# Recognition of the ArsR repressor by a helical minibinder

A tyrosine stood at the centre of the modelled binding site on ArsR, an archaeal arsenical resistance operon repressor. It projected from a helix, with an arginine in the adjoining loop and a pair of strands nearby. An 81-residue minibinder lay across this surface. Every structure and binding effect described here was predicted by computation, not measured.

Target sequence: MTVIPCSYDISSERLERVRELSRGDFKDVISIFKVLSDSTRLKILRMLEGDSLCVCVFVEVLGCRYSALSYHLKLLKEVGLIDCRREGNFLIYCLTGRGREVLKRIDEIEDLM

Starting binder sequence: GRMPIEEVKTPADMADFILDFAQERGQGDNAFDKLLDLRDGEITFDELLEYLKDDDPDMQRLIEILEENKDDFLRFLRDHF

This is the structural model for those sequences.
Amino acid sequence: MTVIPCSYDISSERLERVRELSRGDFKDVISIFKVLSDSTRLKILRMLEGDSLCVCVFVEVLGCRYSALSYHLKLLKEVGLIDCRREGNFLIYCLTGRGREVLKRIDEIEDLM
Amino acid sequence: GRMPIEEVKTPADMADFILDFAQERGQGDNAFDKLLDLRDGEITFDELLEYLKDDDPDMQRLIEILEENKDDFLRFLRDHF
């Protein structure tokens, strides 16, 4: 039994193509969108667009508690948008290649608005 | 400013106290890195306490709070830091 009334003309072949389109698993892209749905995390990505930065710069500019900053950085790193390295006594964060591409797409979305 | 030691209640407060104390002394990034090392198992809890040792009575009190709340603090770092 189908909920599609006989008055709506769709071939079996067209219906199957529509079904194929619905079979995508969106878990990975949803994870990225969830991480990006935060003003502070978008600011962090923007700040890194120009150059890598130490933790101290984020604290100075964003004015957030260290514990909140650490969680933001953890989430961004877990979805592969940023990475970190030690340089002497500093912990330096940078955009990954994926992070740069995601920011480019965010710019394109903002241009539509 | 740094919150008074009397207002430290949660593991997040403990971490923020440590980091604010270190920041006042130009050591904020080093302390941040130490907490990440503890989270990731690269140092032990006792090694963190040794790093934190200081003559400041508020830091001495914080070390007591950490010892009393070790498991909650380690869980916080693992799950939320």
């Amino acid at each position: 039994m189908t909920v599609i009334p006989c008055s709506y003309d769709i071939s079996s072949e067209r219906l199957e193509r529509v079904r194929e389109l619905s079979r995508g698993d969106f878990k990975d892209v949803i994870s990225i969108f969830k991480v990006l749905s935060d003003s502070t995390r978008l600011k962090i990505l923007r700040m890194l667009e120009g150059d890598s930065l130490c933790v101290c710069v984020f604290v100075e500019v964003l004015g957030c508690r260290y514990s909140a900053l650490s969680y933001h950085l953890k989430l961004l790193k877990e979805v592969g948008l940023i990475d970190c390295r030690r340089e002497g006594n500093f912990l330096i964060y940078c955009l990954t290649g994926r992070g740069r591409e995601v920011l480019k797409r965010i710019d394109e979305i903002e241009d539509l608005m | 400013g740094r919150m008074p030691i009397e207002e430290v209640k949660t593991p997040a407060d403990m971490a923020d106290f440590i980091l604010d104390f270190a920041q006042e002394r130009g050591q904020g990034d080093n302390a941040f890195d130490k907490l990440l090392d503890l989270r990731d198992g690269e140092i032990t809890f006792d090694e963190l306490l040794e790093y934190l040792k200081d003559d400041d009575p508020d830091m001495q009190r914080l070390i007591e709070i950490l010892e009393e709340n070790k498991d909650d603090f380690l869980r916080f770092l693992r799950d939320h830091f």

The tyrosine, target Y66, met binder L19, Q23 and F32. From the binder's first helix, D13 and D16 formed salt bridges with target R65. From its second, D29 hydrogen-bonded to the target backbone, while D33 and D37 paired with target R86. Each variant was made from the current lead, the best design up to that point, and compared with it. All replacements were in the binder.

## The fourth helix and the acidic side chains

F76Y, in the fourth helix, was predicted to bind more tightly and became the current lead. The phenylalanine had grazed target S67, and the tyrosine grazed both S67 and S70. Packing against target S67 also passed from binder F81 to D16. A hydroxyl may suit this serine-lined edge, although such light contacts offered only a partial explanation.

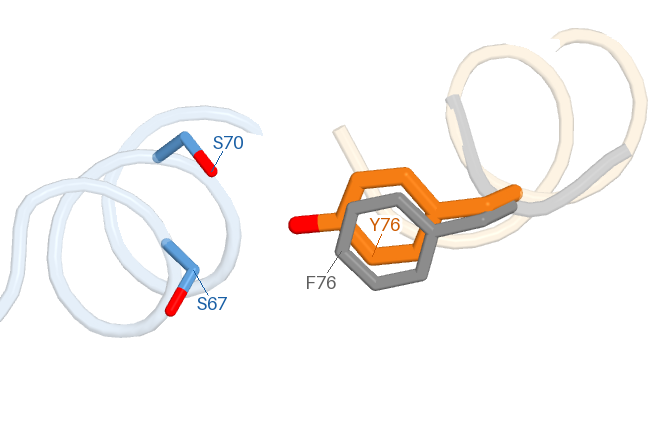
F76Y beside target S67 and S70, with the old side chain in gray, the new one in orange and target residues in blue. Dashes in these pictures mark polar contacts in a single prediction; the discussion ignores those that don't recur across predictions.

D37A, in the second helix, left predicted affinity about the same and was not kept. Alanine gave up the salt bridge to target R86 and made no lasting contact in its place. That bridge appeared dispensable, perhaps because binder D33 paired with the same arginine.

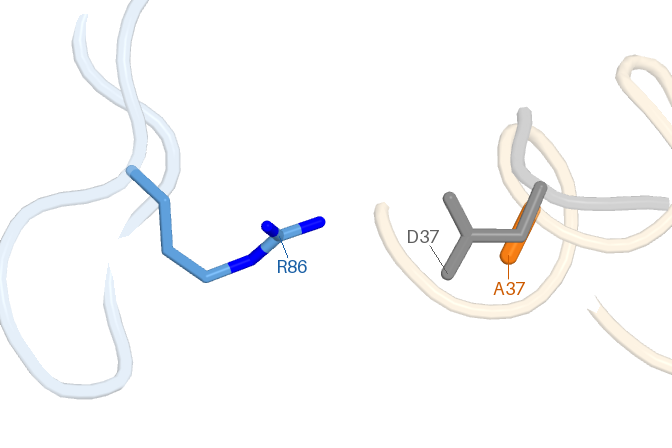
D37A with target R86.

D16N+D29E was far less likely to bind, by the model, which could not place it reliably on the target. Binder D16 had paired with target R65 and hydrogen-bonded to S67 and the backbone of Y66 and S67. Binder D29 had hydrogen-bonded to the backbone of target V55, C56 and L91. Asparagine removes a charge and glutamate adds length, so either could have upset these closely fitted bonds.

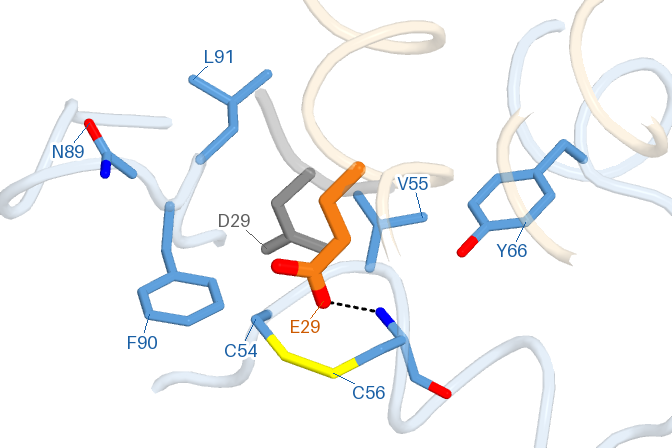
D29E near target V55, C56, F90 and L91.

## The first helix and the central tyrosine

With D20L, predicted affinity decreased. The aspartate had only brushed target Y66, and leucine found no steady partner. Elsewhere, binder D16 lost its bond to the backbone of target Y66, and binder D37 lost its bridge to target R86. Since D37A had been tolerated, the disturbance at D16 seemed the likelier cause.

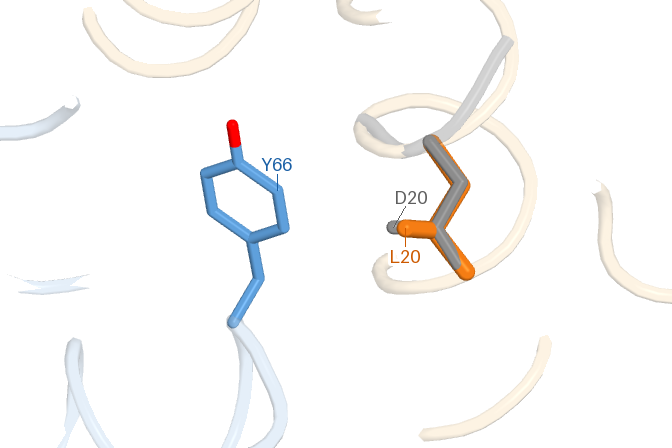
D20L with target Y66.

L19Y gave a poorer predicted binder. Leucine had rested against target Y66, and the larger tyrosine reached target V59 as well. Binder A15, F32 and L35 also gained packing, but the hydrogen bond from binder Q23 to target Y66 disappeared. The added bulk may have rearranged the surroundings of the central ring at a cost that the new contacts did not repay.

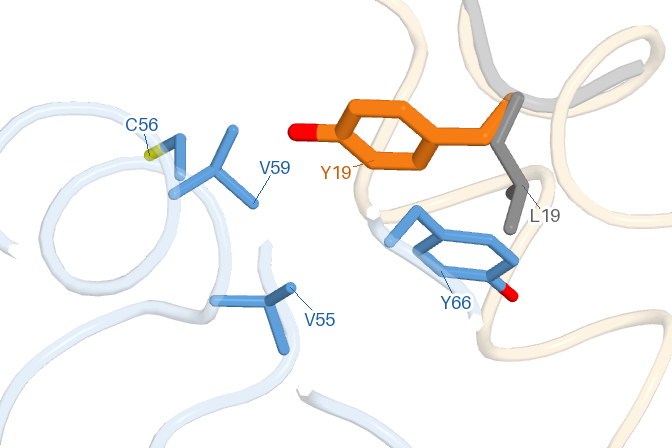
L19Y among target V55, C56, V59 and Y66.

## Backbone contacts and the middle of the interface

D29K+D37L was predicted to bind far more weakly, and no dependable complex emerged. Lysine put a positive charge where binder D29 had accepted hydrogen bonds from the target backbone, while leucine removed the carboxylate facing target R86. Reversing the charge at position 29 was a plausible cause, but a penalty from leucine at position 37 could not be excluded.

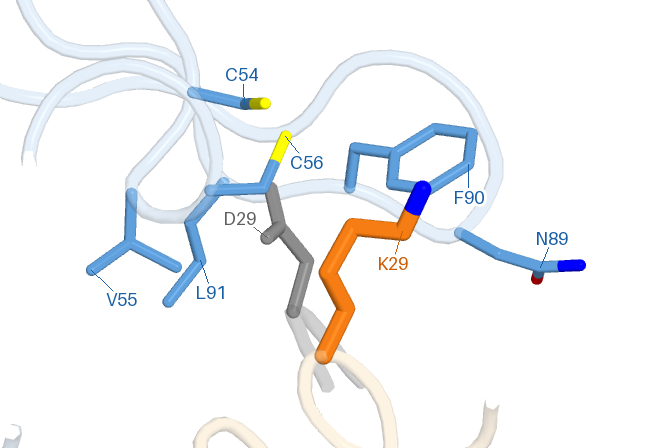
D29K near target V55, C56, F90 and L91.

F32L+Y76N was greatly inferior by the score. Binder F32 had nestled among target V55, Y66, S70 and L91, whereas leucine met target Y71 in a shifted complex. Asparagine at position 76 held no steady contact, and binder D16 lost its bonds to the backbone of target Y66 and S67. This pair alone could not show which lost ring mattered.

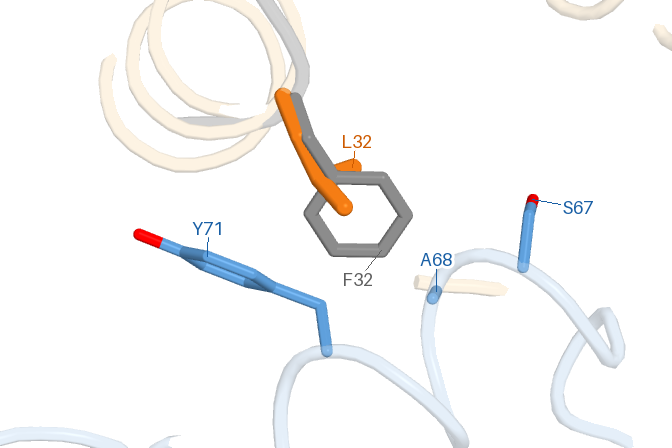
F32L near target S67, A68 and Y71, with the old binder laid onto the new pose.

Predicted affinity fell sharply with D16W+D29F, and the binder's position became uncertain. Both aspartates that had bonded to the target backbone gave way to large aromatic groups. Neither ring could accept hydrogen bonds as a carboxylate does, and both probably needed more room, although their separate effects were unresolved.

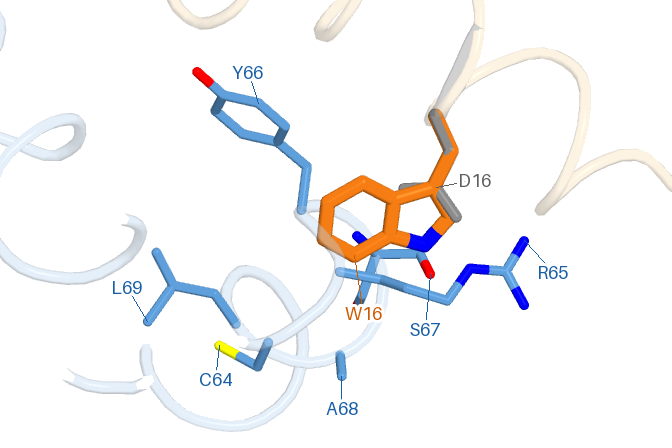
D16W near target R65, Y66 and S67, with the variant laid onto the earlier design's pose.

F32L alone was a much poorer predicted binder, for which the model found no convincing placement. This replacement was therefore damaging even without Y76N. Leucine is hydrophobic but shorter than phenylalanine and lacks its flat face, so it presumably could not span the space between target V55, Y66, S70 and L91.

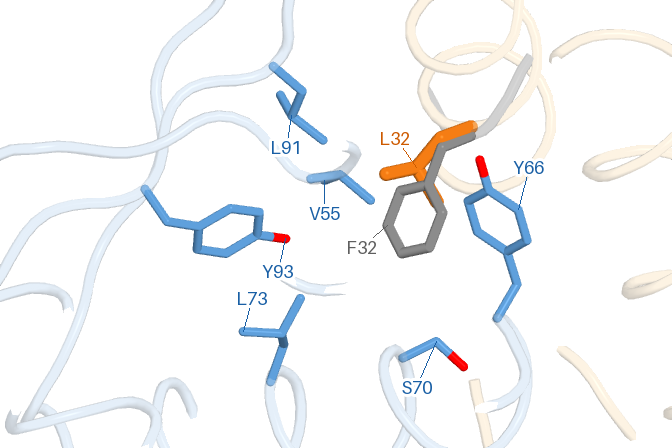
F32L among target V55, Y66, S70 and L91, with the variant laid onto the earlier design's pose.

## The second helix and the target's strands

D33M increased predicted affinity and joined F76Y in the current lead. Aspartate had formed a salt bridge with target R86, whereas methionine lay against R86, N89, F90 and L91. Its flexible, nonpolar chain probably suited the hydrophobic side chains and the arginine's aliphatic stem. Binder D37 still supplied a countercharge to that arginine.

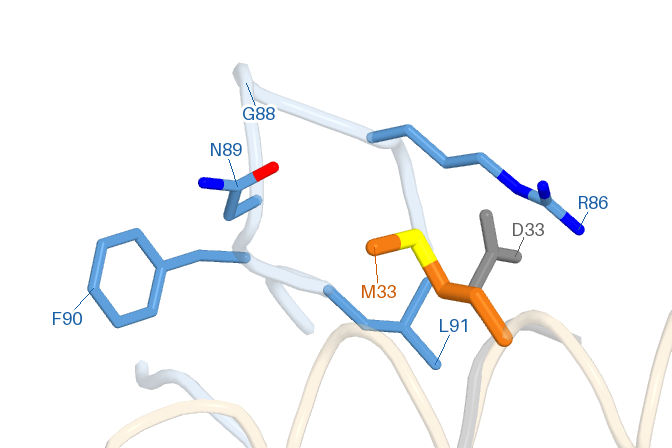
D33M beside target R86, N89, F90 and L91.

D37Y made the design far less likely to bind, by the model. The salt bridge to target R86 became a hydrogen bond, and binder D29 gained packing against target C56. Because alanine had been tolerated here, charge loss alone was an incomplete explanation. The ring may have been too bulky, or the charge may have mattered more once binder D33 was gone.

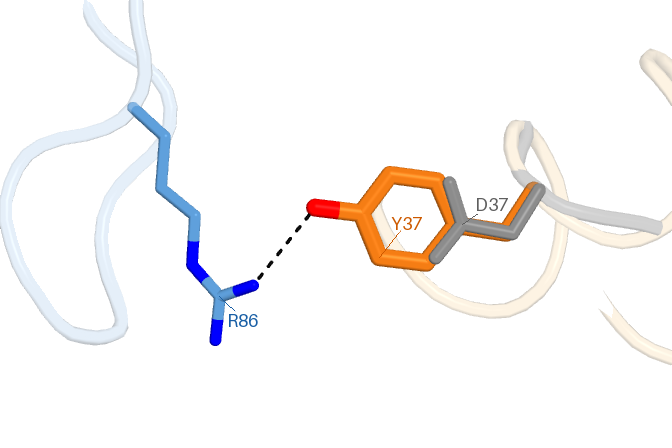
D37Y with target R86.

G28A+N30K was a better predicted binder, and both replacements entered the current lead. Alanine packed against target Y66, which glycine had scarcely reached, and it also generally favors helix formation. Position 30 went from a glancing contact with target N89 to a hydrogen bond between the two backbones, which did not involve the lysine's charge. Either replacement, or both, could have supplied the gain.

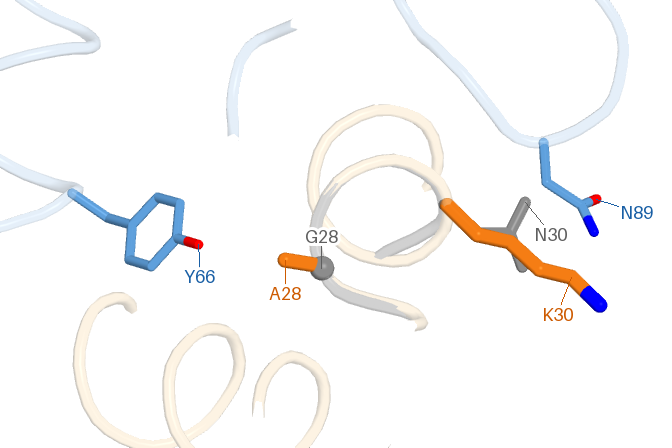
G28A+N30K with target Y66 and N89.

## The margins of the interface

E67R, in the fourth helix, made little difference to predicted affinity and was not retained. Neither side chain engaged the target steadily, which probably explained why the charge reversal was tolerated. The backbone of binder H80 gained hydrogen bonds to target S70 and Y71 without evident benefit.

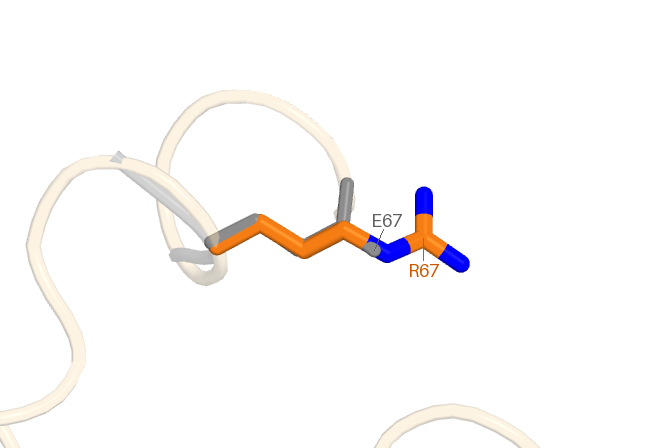
E67R, with no target residue close enough to be drawn.

L36F was predicted to bind more weakly. Leucine had lightly touched target R86 and L91, and phenylalanine settled against L91. Contacts appeared elsewhere too, but binder D29 lost its packing against target V55 and its bond to the backbone of target L91. The larger ring may have gained its contact by displacing that aspartate.

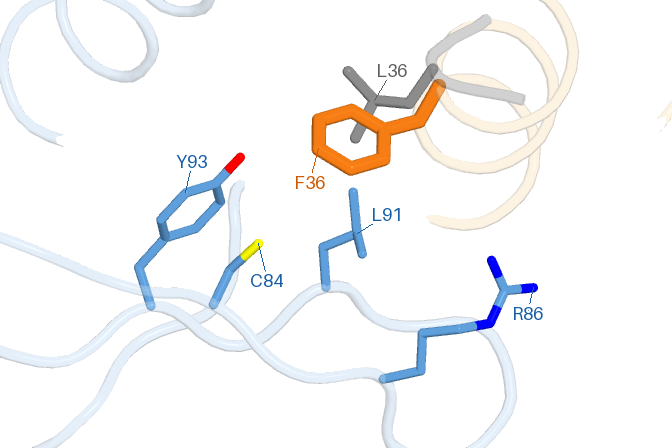
L36F among target C84, R86, L91 and Y93.

L19V+Q27K was roughly level by the score, so the current lead stood. Valine preserved the packing against target Y66. Lysine lost the glutamine's faint contact with target N89, and the backbone bond from binder K30 to that residue also vanished, while binder F81 gained a backbone bond to target S70. A smaller aliphatic group seemed adequate at position 19, at least in this pairing.

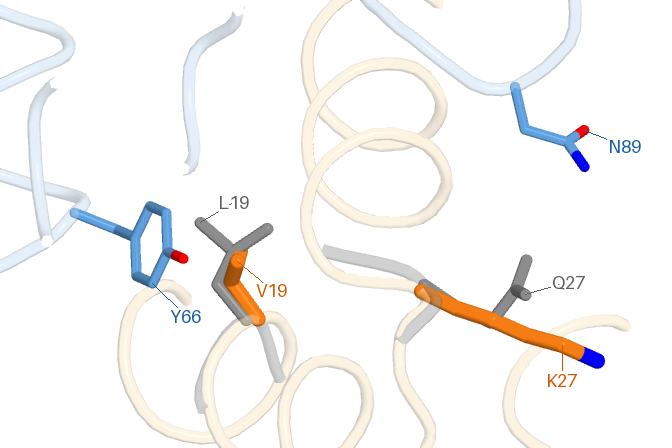
L19V+Q27K with target Y66 and N89.

## Around the central tyrosine and the neighbouring loops

D16L caused a large decrease in predicted affinity. Leucine only skimmed target R65, forfeiting the salt bridge and the hydrogen bonds to target Y66 and S67. Binder D13 also lost its bridge to target R65, and binder Q23 let go of target Y66. The aspartate had probably capped exposed backbone amides at the start of the target helix, a role that new bonds from binder D29 and F81 did not replace.

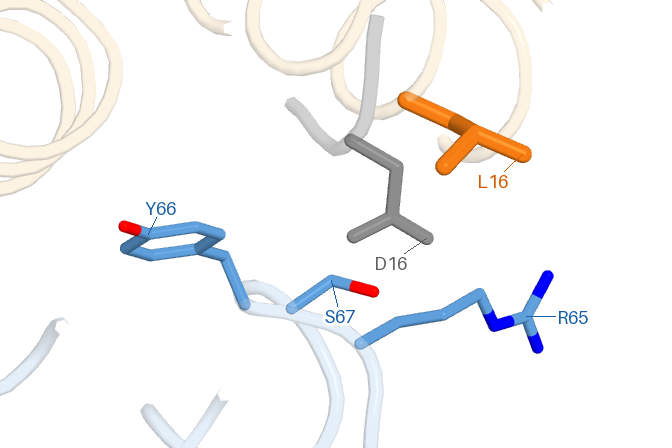
D16L beside target R65, Y66 and S67.

F32Y was about as likely to bind as the current lead, by the model, and was not adopted. Tyrosine kept the packing against target V55, S70 and L91, though not Y66, and the backbone of binder H80 gained bonds to target S70 and Y71. Set beside F32L, this suggested that the position needed an aromatic ring and could accommodate a hydroxyl.

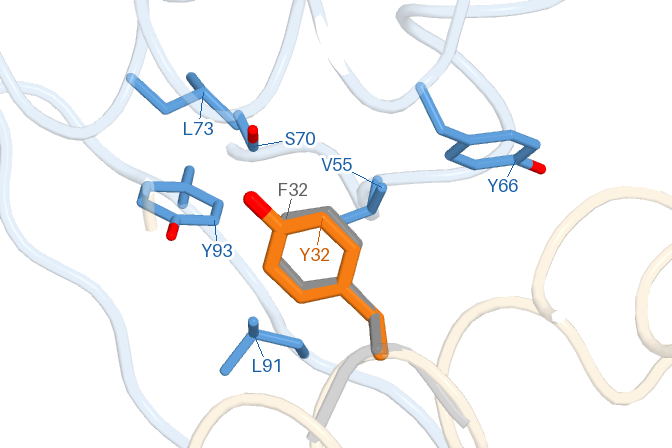
F32Y among target V55, Y66, S70 and L91.

Predicted affinity was essentially unchanged by Q27S, which was not carried forward. Glutamine had made only a marginal contact with target N89, and serine made no persistent one. As with the earlier lysine, this side chain appeared to contribute little.

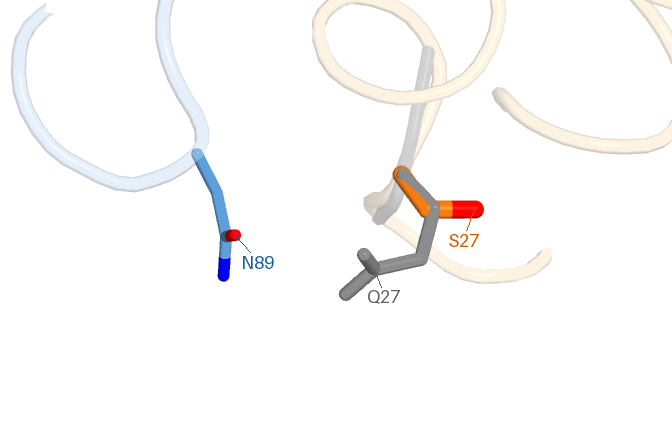
Q27S with target N89.

D29W was predicted to bind much more weakly. Tryptophan lay against target C56, N89 and F90 but lost the hydrogen bonds to the backbone of V55, C56 and L91. Binder K30 lost its bond to target N89, and binder D20 replaced D13 as a partner of target R65. Broad packing was apparently no substitute for a well-placed carboxylate, in keeping with the paired replacements at this position.

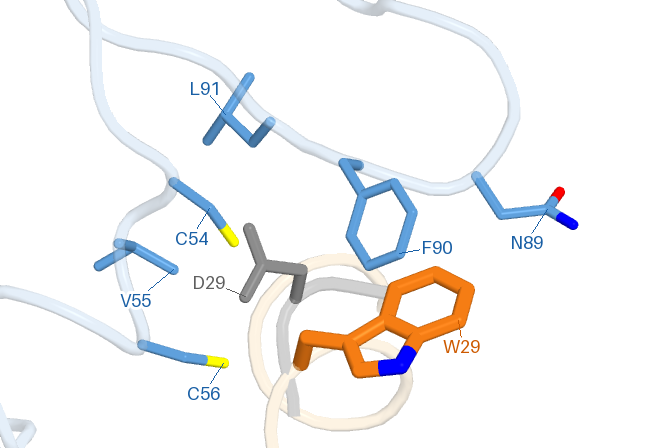
D29W among target V55, C56, N89, F90 and L91.

## The interface as a whole

The best design carried G28A+N30K+D33M+F76Y. It was a far better predicted binder than the starting design, and its interface was modelled with confidence.

Final binder sequence: GRMPIEEVKTPADMADFILDFAQERGQADKAFMKLLDLRDGEITFDELLEYLKDDDPDMQRLIEILEENKDDFLRYLRDHF

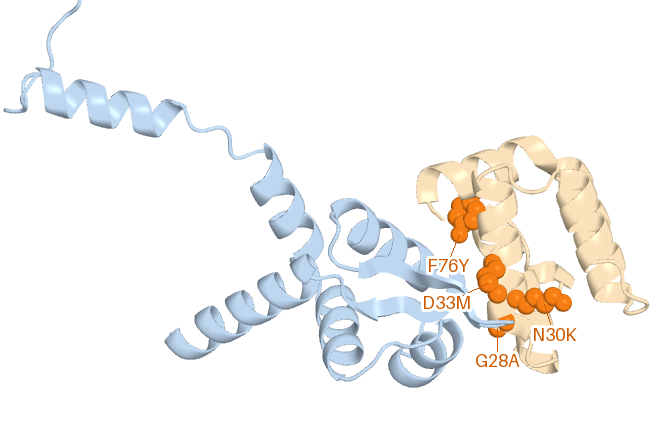
The final complex, with the target in pale blue, the binder in pale orange and the side chains of G28A+N30K+D33M+F76Y as orange spheres.

The predictions favored a binder built around two aspartates and an aromatic ring. Binder D16 engaged target R65 and the backbone of Y66 and S67, while binder D29 held the backbone of target V55, C56 and L91. Between them, position 32 was served by phenylalanine or tyrosine.

Around this core, the model preferred an aliphatic side chain at position 19 against target Y66, methionine at 33 along the target's strands, tyrosine at 76, and alanine at 28 together with lysine at 30. Binder positions 27 and 67 tolerated the changes tried. The predictions disfavored replacing either central aspartate, reducing position 32 to leucine, placing leucine at 20, or adding aromatic bulk at 19, 36 or 37, even where the larger side chain made new contacts.